# Side-chain swaps in a nanobody modelled against ribonuclease VapC

The target is the bacterial ribonuclease VapC.

Target sequence: MPSTPTEALLDVNVVIASVFADHVNHAVARKFVEGLARFHTTPTIQGGFLRFATRPWKNERKEEQPPRLTMAAALARLREFTSVSGHAFLPDDAPFTNLGLRSMQGHRQWTDAYLLHLARAHGLALVSLESRMSNLDDAAKPVLFVVA

Starting nanobody, numbered sequentially along the chain: QVQLVESGGGSVQAGGSLRLSCAASGNTSSIKYMGWFRQAPGKEREGVAALRTSDGNTYYADSVKGRFTVSLDNAKNTVYLQMNSLKPEDTALYYCAATASRSDGRGWLRGFVDYWGQGTQVTVSA

Predicted structure:
């Protein structure tokens, strides 16, 4: 069985779930992140959080909703999250030209492939709520850890 | 939404005491933990004390244990921090904080909170 990581790069869906108390996966995501001795966010992940927090969205009835936060509030929430003890900034420093042969052929999976590549380049697990990324990972030396 | 407003900060000589207050308003029934953080200039914000609202159990940073006491007045939705035997190293901006998370109090001390006040300054002179 793969061991639970003590240090990880967080996928954007984990950051979102950890920050928003009304997220359906909040309890599991927050508890998991609280258990990490060290966790990282990169500008790509931080940008994804800001975009999610400030865009219009649709509820279960497909009704348009205003953004969850203003940009100022979203930046404040991000600052608070990145100020948690054990958080460390990780730069976006792995070029796409170093992606492995397992890169997806479709244009919509480049971010997932990039995050897996970045985590591997830094010797980190990538922690995500999304299991579909596993087909982009190296089966022999996987870096993806999926939070239940 | 929960709003937190701190008061009671000020200047005191070493060995003195101060009592901080934090009034909570809004959806206060969702709060599972309330308490205090502090941030000294050039340092990371650190957890000071937390109180679990369900049973009143308390958690303290090692640096303040035995000197600081956190308490809650449910009727006023107000959390207090009694700070005794103050030292110059206690000088910091003190923030009230609250969380809806069901984590234990040790997660609190790392900074896993949902709501923050704007802070109140405490200055302890030698």
């Amino acid at each position: 069985m793969p061991s639970t990581p003590t240090e990880a790069l967080l996928d954007v869906n984990v950051v979102i779930a950890s920050v928003f108390a009304d997220h359906v996966n909040h309890a599991v995501a927050r508890k998991f992140v609280e258990g990490l001795a060290r966790f990282h966010t990169t500008p790509t992940i931080q940008g994804g959080f800001l975009r999610f927090a400030t865009r219009p969205w649709k509820n279960e009835r497909k009704e348009e909703q205003p953004p969850r936060l203003t940009m100022a509030a979203a930046l404040a929430r991000l600052r608070e999250f990145t100020s948690v003890s054990g958080h460390a900034f990780l730069p976006d420093d792995a070029p796409f030209t170093n992606l492995g042969l397992r890169s997806m052929q479709g244009h919509r999976q480049w971010t997932d492939a990039y995050l897996l590549h970045l985590a591997r380049a830094h010797g980190l697990a990538l922690v995500s709520l999304e299991s579909r990324m596993s087909n982009l990972d190296d089966a022999a030396k996987p870096v993806l850890f999926v939070v239940a | 939404q929960v709003q937190l407003v701190e008061s009671g900060g000020g200047s005191v000589q070493a060995g003195g005491s101060l009592r901080l207050s934090c009034a909570a308003s809004g959806n206060t029934s969702s709060i599972k933990y309330m308490g205090w953080f502090r941030q000294a200039p050039g340092k990371e914000r650190e957890g000071v004390a937390a109180l679990r609202t369900s049973d009143g159990n308390t958690y303290y940073a090692d640096s303040v244990k035995g000197r600081f006491t956190v308490s809650l007045d449910n009727a006023k939705n107000t959390v207090y921090l009694q700070m005794n035997s103050l030292k110059p190293e206690d000088t910091a901006l003190y923030y009230c904080a609250a969380t809806a998370s069901r984590s234990d109090g040790r997660g609190w001390l790392r900074g896993f909170v949902d709501y923050w006040g704007q802070g109140t300054q405490v200055t302890v002179s030698a």

All structures and outcomes here are computed rather than measured, so every statement about binding is a prediction drawn from a modelled interface.

1. The first candidate has lysine in place of Gly107 and histidine in place of Phe112, both in the binder's CDR3 loop, and is predicted to be a far weaker hit than the starting design. Gly107 only grazes the target's Glu34, whereas Phe112 rests against the target's Arg30, Val33, Glu34, Phe39 and Val84. The candidate cannot be placed reliably on the target. A polar histidine may suit that partly hydrophobic patch poorly, but the two swaps cannot be separated, and neither is kept.

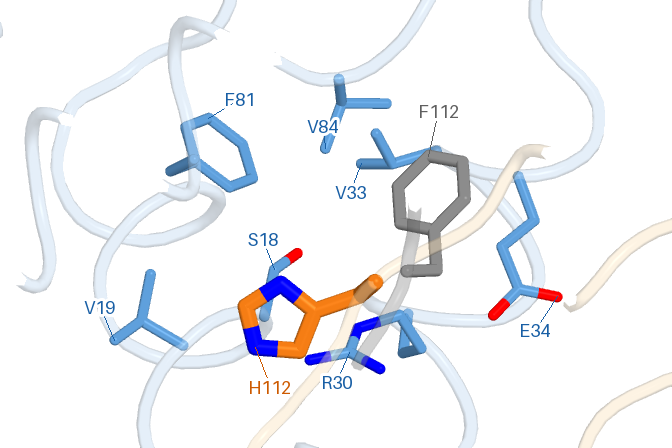
Histidine in place of Phe112, laid onto the earlier pose near the target's Arg30, Val33, Glu34 and Val84, with the old side chain gray, the new one orange and target residues blue. In every panel, a dashed line is a polar contact in that particular model; some don't hold up in repeat predictions, and the text doesn't count them.

2. Versus the starting design, a candidate with glutamate in place of Gly111 is predicted to bind far worse. This CDR3 glycine lies in light contact with the target's Val84, and without it the model finds no dependable binding position. A charged side chain may fit badly beside the valine, or the loop may need a backbone shape that favors glycine. Gly111 stays.

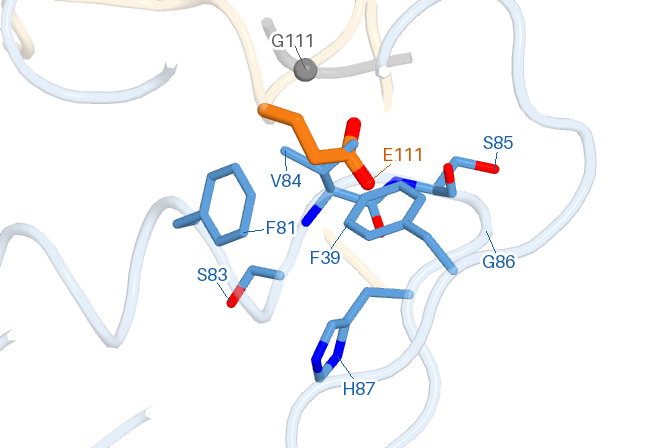
Glutamate in place of Gly111, laid onto the earlier pose near the target's Phe39, Val84 and Ser85.

3. Glycine in place of Arg102, also in CDR3, is expected to strengthen the complex with the target. The arginine makes no lasting contact, while the glycine just reaches the target's Glu34. So faint a contact explains little, although shedding a long side chain may let the loop settle more easily against the helix that bears Glu34. This candidate becomes the best design so far.

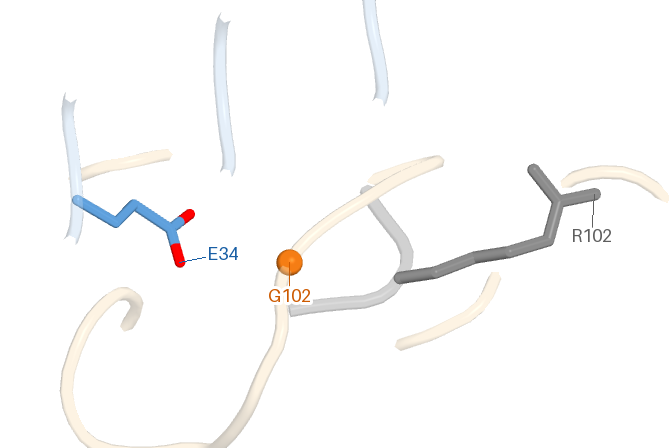
Glycine in place of Arg102, with the target's Glu34.

4. With alanine in place of Gly105, the modelled complex is about as stable as that of the best design so far. Neither residue at this CDR3 position engages the target consistently, which fits the tolerance of an added methyl group. The binder's Asp104 comes near the like-charged Glu34 of the target, at no evident overall cost. The swap is not adopted.

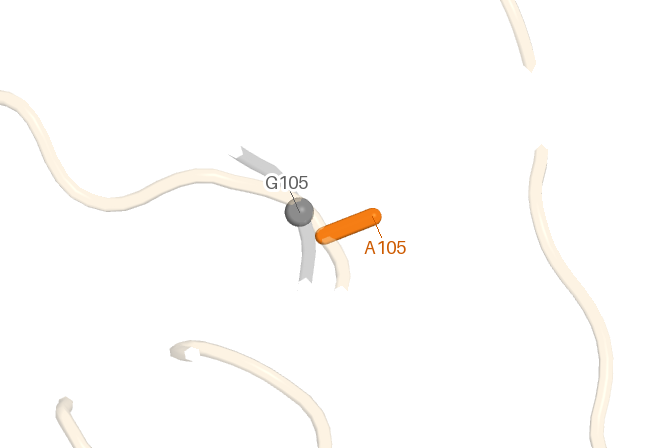
Alanine in place of Gly105, with no target residue close enough to be drawn.

5. A candidate with leucine in place of Val113 is a weaker predicted hit than the best design so far. Both side chains merely brush the target's Arg30, so the longer one gains nothing locally. Further along, the binder's framework residue Trp116 loses its hydrogen bond to the target's Glu80, suggesting that leucine shifts the end of CDR3. Valine is retained.

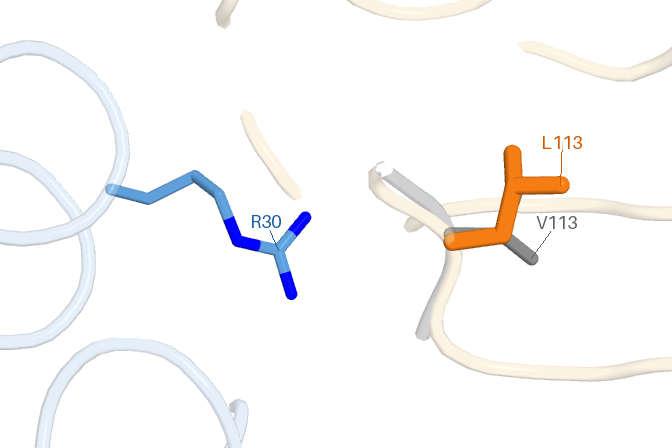
Leucine in place of Val113, with the target's Arg30.

6. Against the best design so far, phenylalanine in place of Ser101 together with tyrosine in place of Arg110 is computed to bind far worse. Ser101 hydrogen-bonds to the target's His26 and lies against its Arg30. Arg110 hydrogen-bonds to the target's backbone at Glu34, Leu36 and Ser85, rests on Ser85, and also pairs with it backbone to backbone. No trustworthy arrangement emerges for the candidate. Rigid aromatic rings are unlikely to reproduce these polar contacts, though either swap could be responsible, and both are dropped.

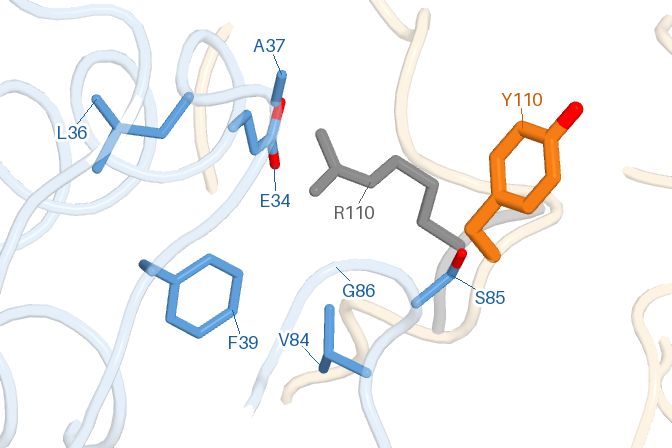
Tyrosine in place of Arg110, laid onto the earlier pose near the target's Glu34, Leu36 and Ser85.

7. Leucine in place of Phe112 is expected to weaken the complex greatly. The phenyl ring spans the target's Val33, Phe39 and Val84 as well as Arg30 and Glu34, whereas the leucine candidate has no well-defined placement. Because this swap is made alone and leucine is also hydrophobic, the patch appears to need the size and flat shape of the ring. Phe112 stays.

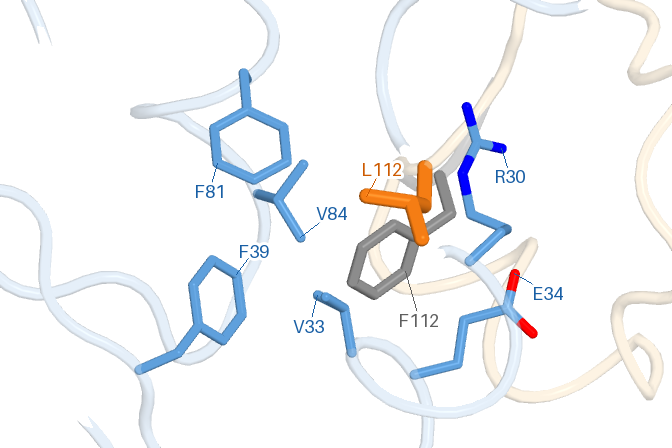
Leucine in place of Phe112, with the target's Arg30, Val33, Glu34, Phe39 and Val84.

8. Following the swap to phenylalanine in place of Leu109, the complex is predicted to be far more stable. Neither residue holds a contact with the target, so the contacts do not explain the gain. One possibility is that the ring supports the CDR3 conformation that presents the neighboring Arg110 and Phe112. This candidate is now the best design so far.

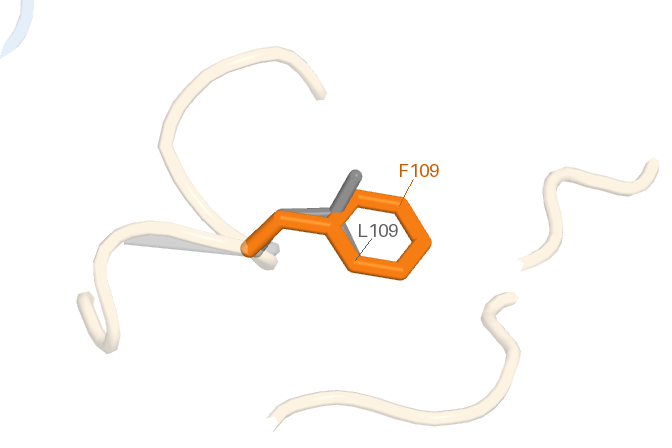
Phenylalanine in place of Leu109, with no target residue close enough to be drawn.

9. The candidate with methionine in place of Gly102 and threonine in place of Ser103 is modelled as a weaker hit than the best design so far. Threonine preserves the serine's hydrogen bond to the target's Glu34, while methionine gives up the glycine's faint contact with that residue. The earlier gain from removing arginine hints that bulk at position 102 is the difficulty, but threonine's extra methyl may also matter. Neither swap is carried forward.

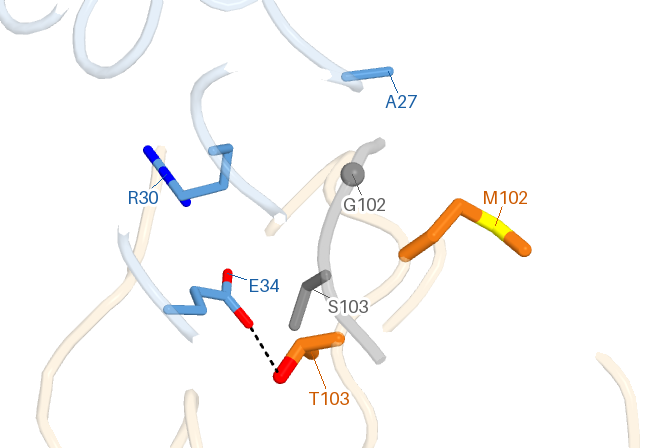
Threonine in place of Ser103 and methionine in place of Gly102, with the target's Ala27, Arg30 and Glu34.

10. Versus the best design so far, asparagine in place of Thr99 combined with alanine in place of Gly105 is predicted to bind better. Asn99 lightly touches the target's Arg30, which threonine does not, and position 105 remains out of contact. The larger change lies between them: the binder's Gly102 forms a backbone-to-backbone hydrogen bond with the target's Lys31, Ser103 bonds to the target's Arg30, and Asp104 makes a backbone hydrogen bond with the target's Glu34. This stretch of CDR3 seems to seat better along the helix. Ala105 alone made little difference in an earlier background, but Asn99 is never tested alone, so the credit belongs to the pair. Both enter the best design so far.

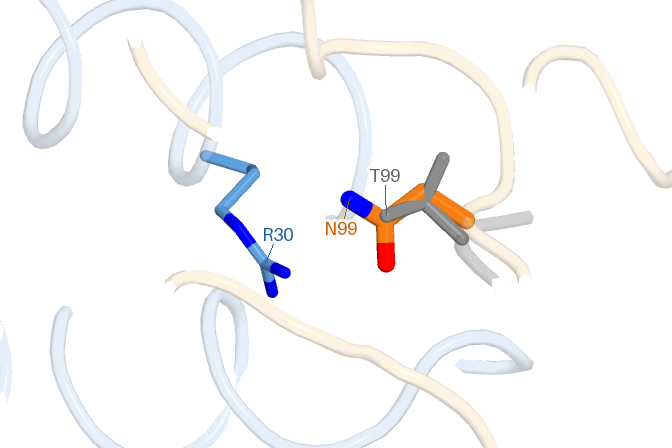
Asparagine in place of Thr99, with the target's Arg30.

11. Leucine in place of Arg110 is expected to leave the complex much weaker. Leucine still lies against the target's Ser85 and keeps the backbone pairing with it, but its side chain cannot donate hydrogen bonds to the backbone of the target's Glu34, Leu36 and Ser85. The binder's Arg106 picks up a bond to the Glu34 backbone, evidently without making up the loss. Position 110 thus appears to depend on its polar tip, and arginine is retained.

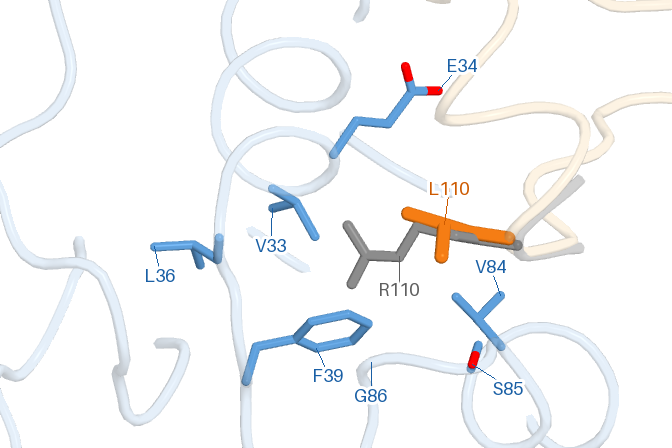
Leucine in place of Arg110, with the target's Glu34, Leu36 and Ser85.

12. With arginine in place of Ala100, the predicted complex is less stable. Alanine only skims the target's Ala21 and His26, whereas arginine leans on Ala21, hydrogen-bonds to its backbone and forms a salt bridge with the target's Asp22. The binder's Ser101 also gains a bond to His26, and Ser103 a backbone bond with Glu34. However, the binder's Gly102, Ser103 and Asp114 lose their bonds to the target's Lys31, Arg30 and His26, respectively. The attractive local contacts seem to come at the price of displacing the loop, and Ala100 stays.

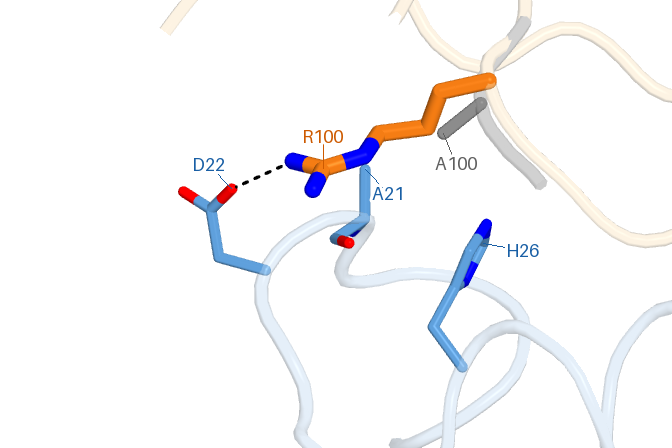
Arginine in place of Ala100, with the target's Ala21, Asp22 and His26.

13. A candidate with aspartate in place of Gly102 is a weaker predicted hit than the best design so far. An acid might seem a natural partner for the target's Lys31, yet it makes no persistent contact, and the glycine's backbone bond to that lysine disappears. The binder's Ser101 now rests on the target's Arg30, but the bonds from Ser103 to Arg30 and from Asp104 to Glu34 are lost. As with arginine and methionine, a side chain here may hinder close approach to the helix. Glycine is kept.

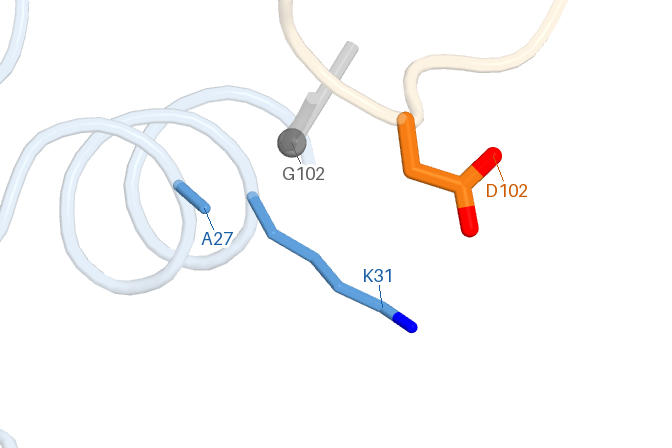
Aspartate in place of Gly102, with the target's Ala27 and Lys31.

14. Compared with the best design so far, serine in place of Gly107 together with tyrosine in place of Phe112 is computed to bind far worse. Serine turns a glancing contact with the target's Glu34 into close packing and a hydrogen bond. Tyrosine still meets the target's Glu34, Phe39 and Val84 but no longer Arg30 or Val33, perhaps because its hydroxyl is hard to accommodate. The bonds that the binder's residues 102 to 104 gained with candidate 10 also vanish. This candidate alone cannot apportion the loss, and both swaps are discarded.

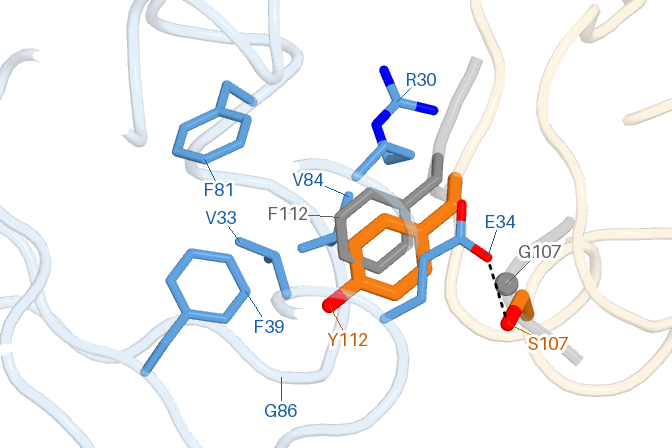
Tyrosine in place of Phe112 and serine in place of Gly107, with the target's Arg30, Val33, Glu34, Phe39 and Val84.

15. Glycine in place of Asp104 along with lysine in place of Arg110 is expected to weaken the complex. Glycine removes a like charge from beside the target's Glu34 but also forfeits the backbone hydrogen bond there. Lysine keeps most of arginine's contacts, missing only the side-chain bond to the target's Ser85 backbone, plausibly because an amine spans less than a guanidinium group. The binder's Ser101 gains contacts with the target's His26 and Ala27, and Ser103 a backbone bond with Glu34, while the Gly102 bond to Lys31 and the Ser103 bond to Arg30 are lost. Either swap may be the cause, and neither is kept.

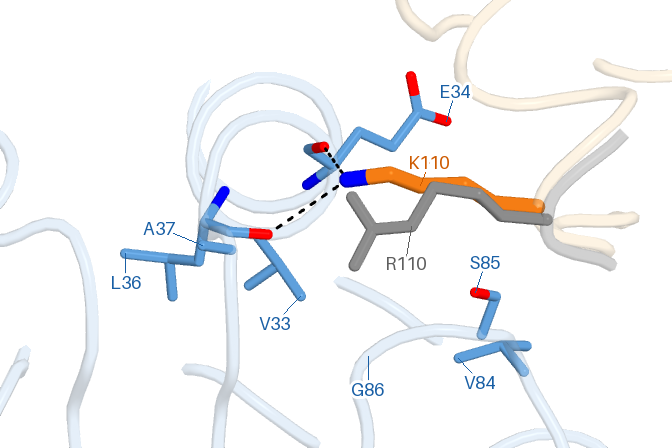
Lysine in place of Arg110, with the target's Glu34, Leu36 and Ser85.

16. Following the swap to alanine in place of Phe112, the modelled complex is far less stable. A methyl group cannot cover the surface that the ring occupies around the target's Val33, Phe39 and Val84, and the binder's position becomes uncertain. Together with the leucine result, this suggests that the ring anchors the interface. Phe112 remains.

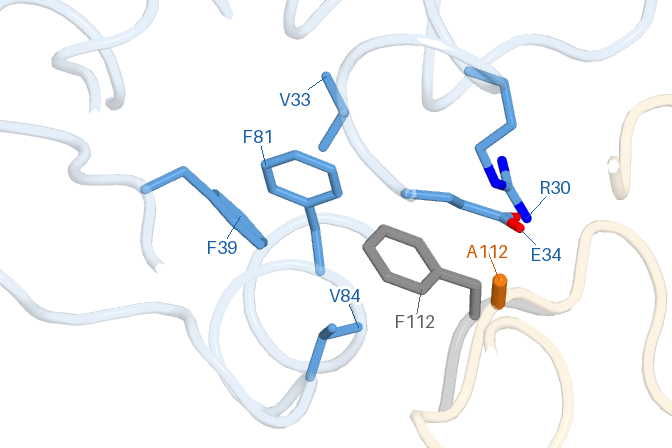
Alanine in place of Phe112, laid onto the earlier pose near the target's Val33, Phe39 and Val84.

17. The candidate with only serine in place of Gly107 is predicted to be a weaker hit than the best design so far. Serine again lies against the target's Glu34 and hydrogen-bonds to it. The binder's Ser101 gains contacts with the target's His26 and Arg30, and Ser103 a backbone bond with Glu34, but the bonds that residues 102 to 104 gained with candidate 10 are lost once more. Serine alone therefore seems enough to rearrange the loop, and the steeper fall of candidate 14 points to an added cost from Tyr112. Gly107 stays.

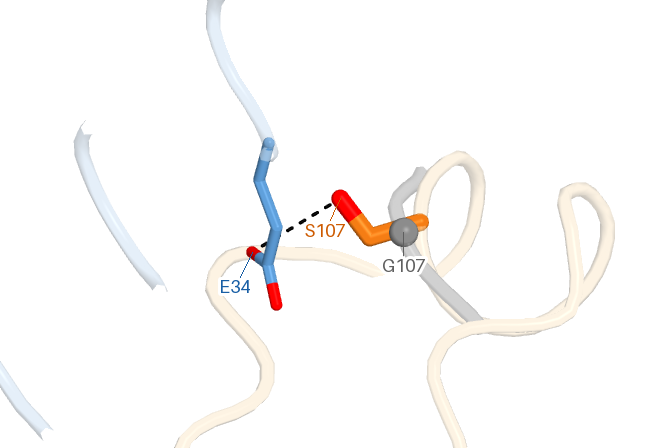
Serine in place of Gly107, with the target's Glu34.

18. Versus the best design so far, alanine in place of both Gly102 and Gly111 is predicted to bind far worse. Ala111 grazes the target's Val84 much as glycine does, while Ala102 loses the backbone bond to the target's Lys31. The binder's Ser101 settles on the target's Arg30, but Ser103 and Asp104 lose their respective bonds to Arg30 and Glu34. Both positions have already fared poorly with larger residues, so either methyl group could be disturbing the loop. Both glycines are retained.

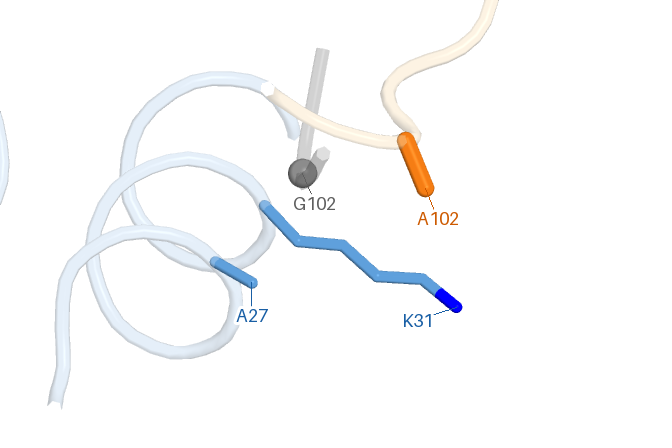
Alanine in place of Gly102, with the target's Ala27 and Lys31.

The best design overall is candidate 10, which carries Asn99, Gly102, Ala105 and Phe109. It has a confidently modelled interface and is predicted to bind far better than the starting nanobody.

Final sequence: QVQLVESGGGSVQAGGSLRLSCAASGNTSSIKYMGWFRQAPGKEREGVAALRTSDGNTYYADSVKGRFTVSLDNAKNTVYLQMNSLKPEDTALYYCAANASGSDARGWFRGFVDYWGQGTQVTVSA

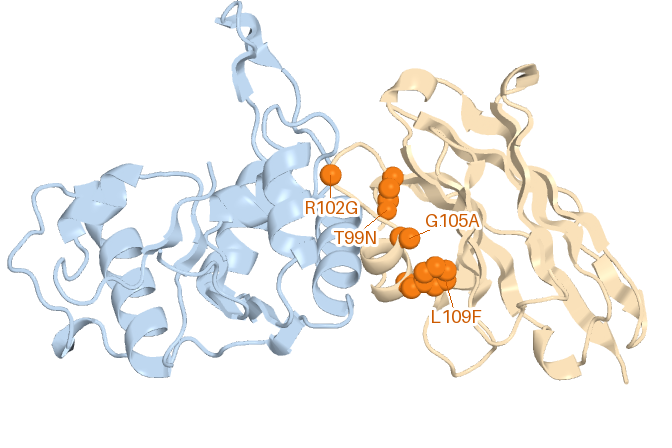
The whole final complex, with the target pale blue, the binder pale orange and the side chains that differ from the start as orange spheres.

For this target, the predictions favor an interface carried by two CDR3 side chains. Position 112 needs phenylalanine to cover the target's Arg30, Val33, Glu34, Phe39 and Val84, and position 110 does best with arginine, which reaches the target's backbone at Glu34, Leu36 and Ser85. Beside them, the binder's Gly102, Ser103 and Asp104 hydrogen-bond along the target's helix from Arg30 to Glu34. The binder's Asp114 forms a salt bridge with the target's Arg30 and bonds to His26, while Gln1, Tyr115 and Trp116 meet the target's Asp22, Ala21 and Glu80, respectively, although none of these binder positions is varied.

The predictions also favor residues that appear to shape the loop: glycine at 102, 107 and 111, alanine at 100, valine at 113, phenylalanine at 109, and asparagine at 99 paired with alanine at 105. They argue against smaller or more polar replacements for Phe112, against removing the hydrogen-bond donors of Arg110, and against adding a local salt bridge or hydrogen bond at the expense of the loop's fit along the helix.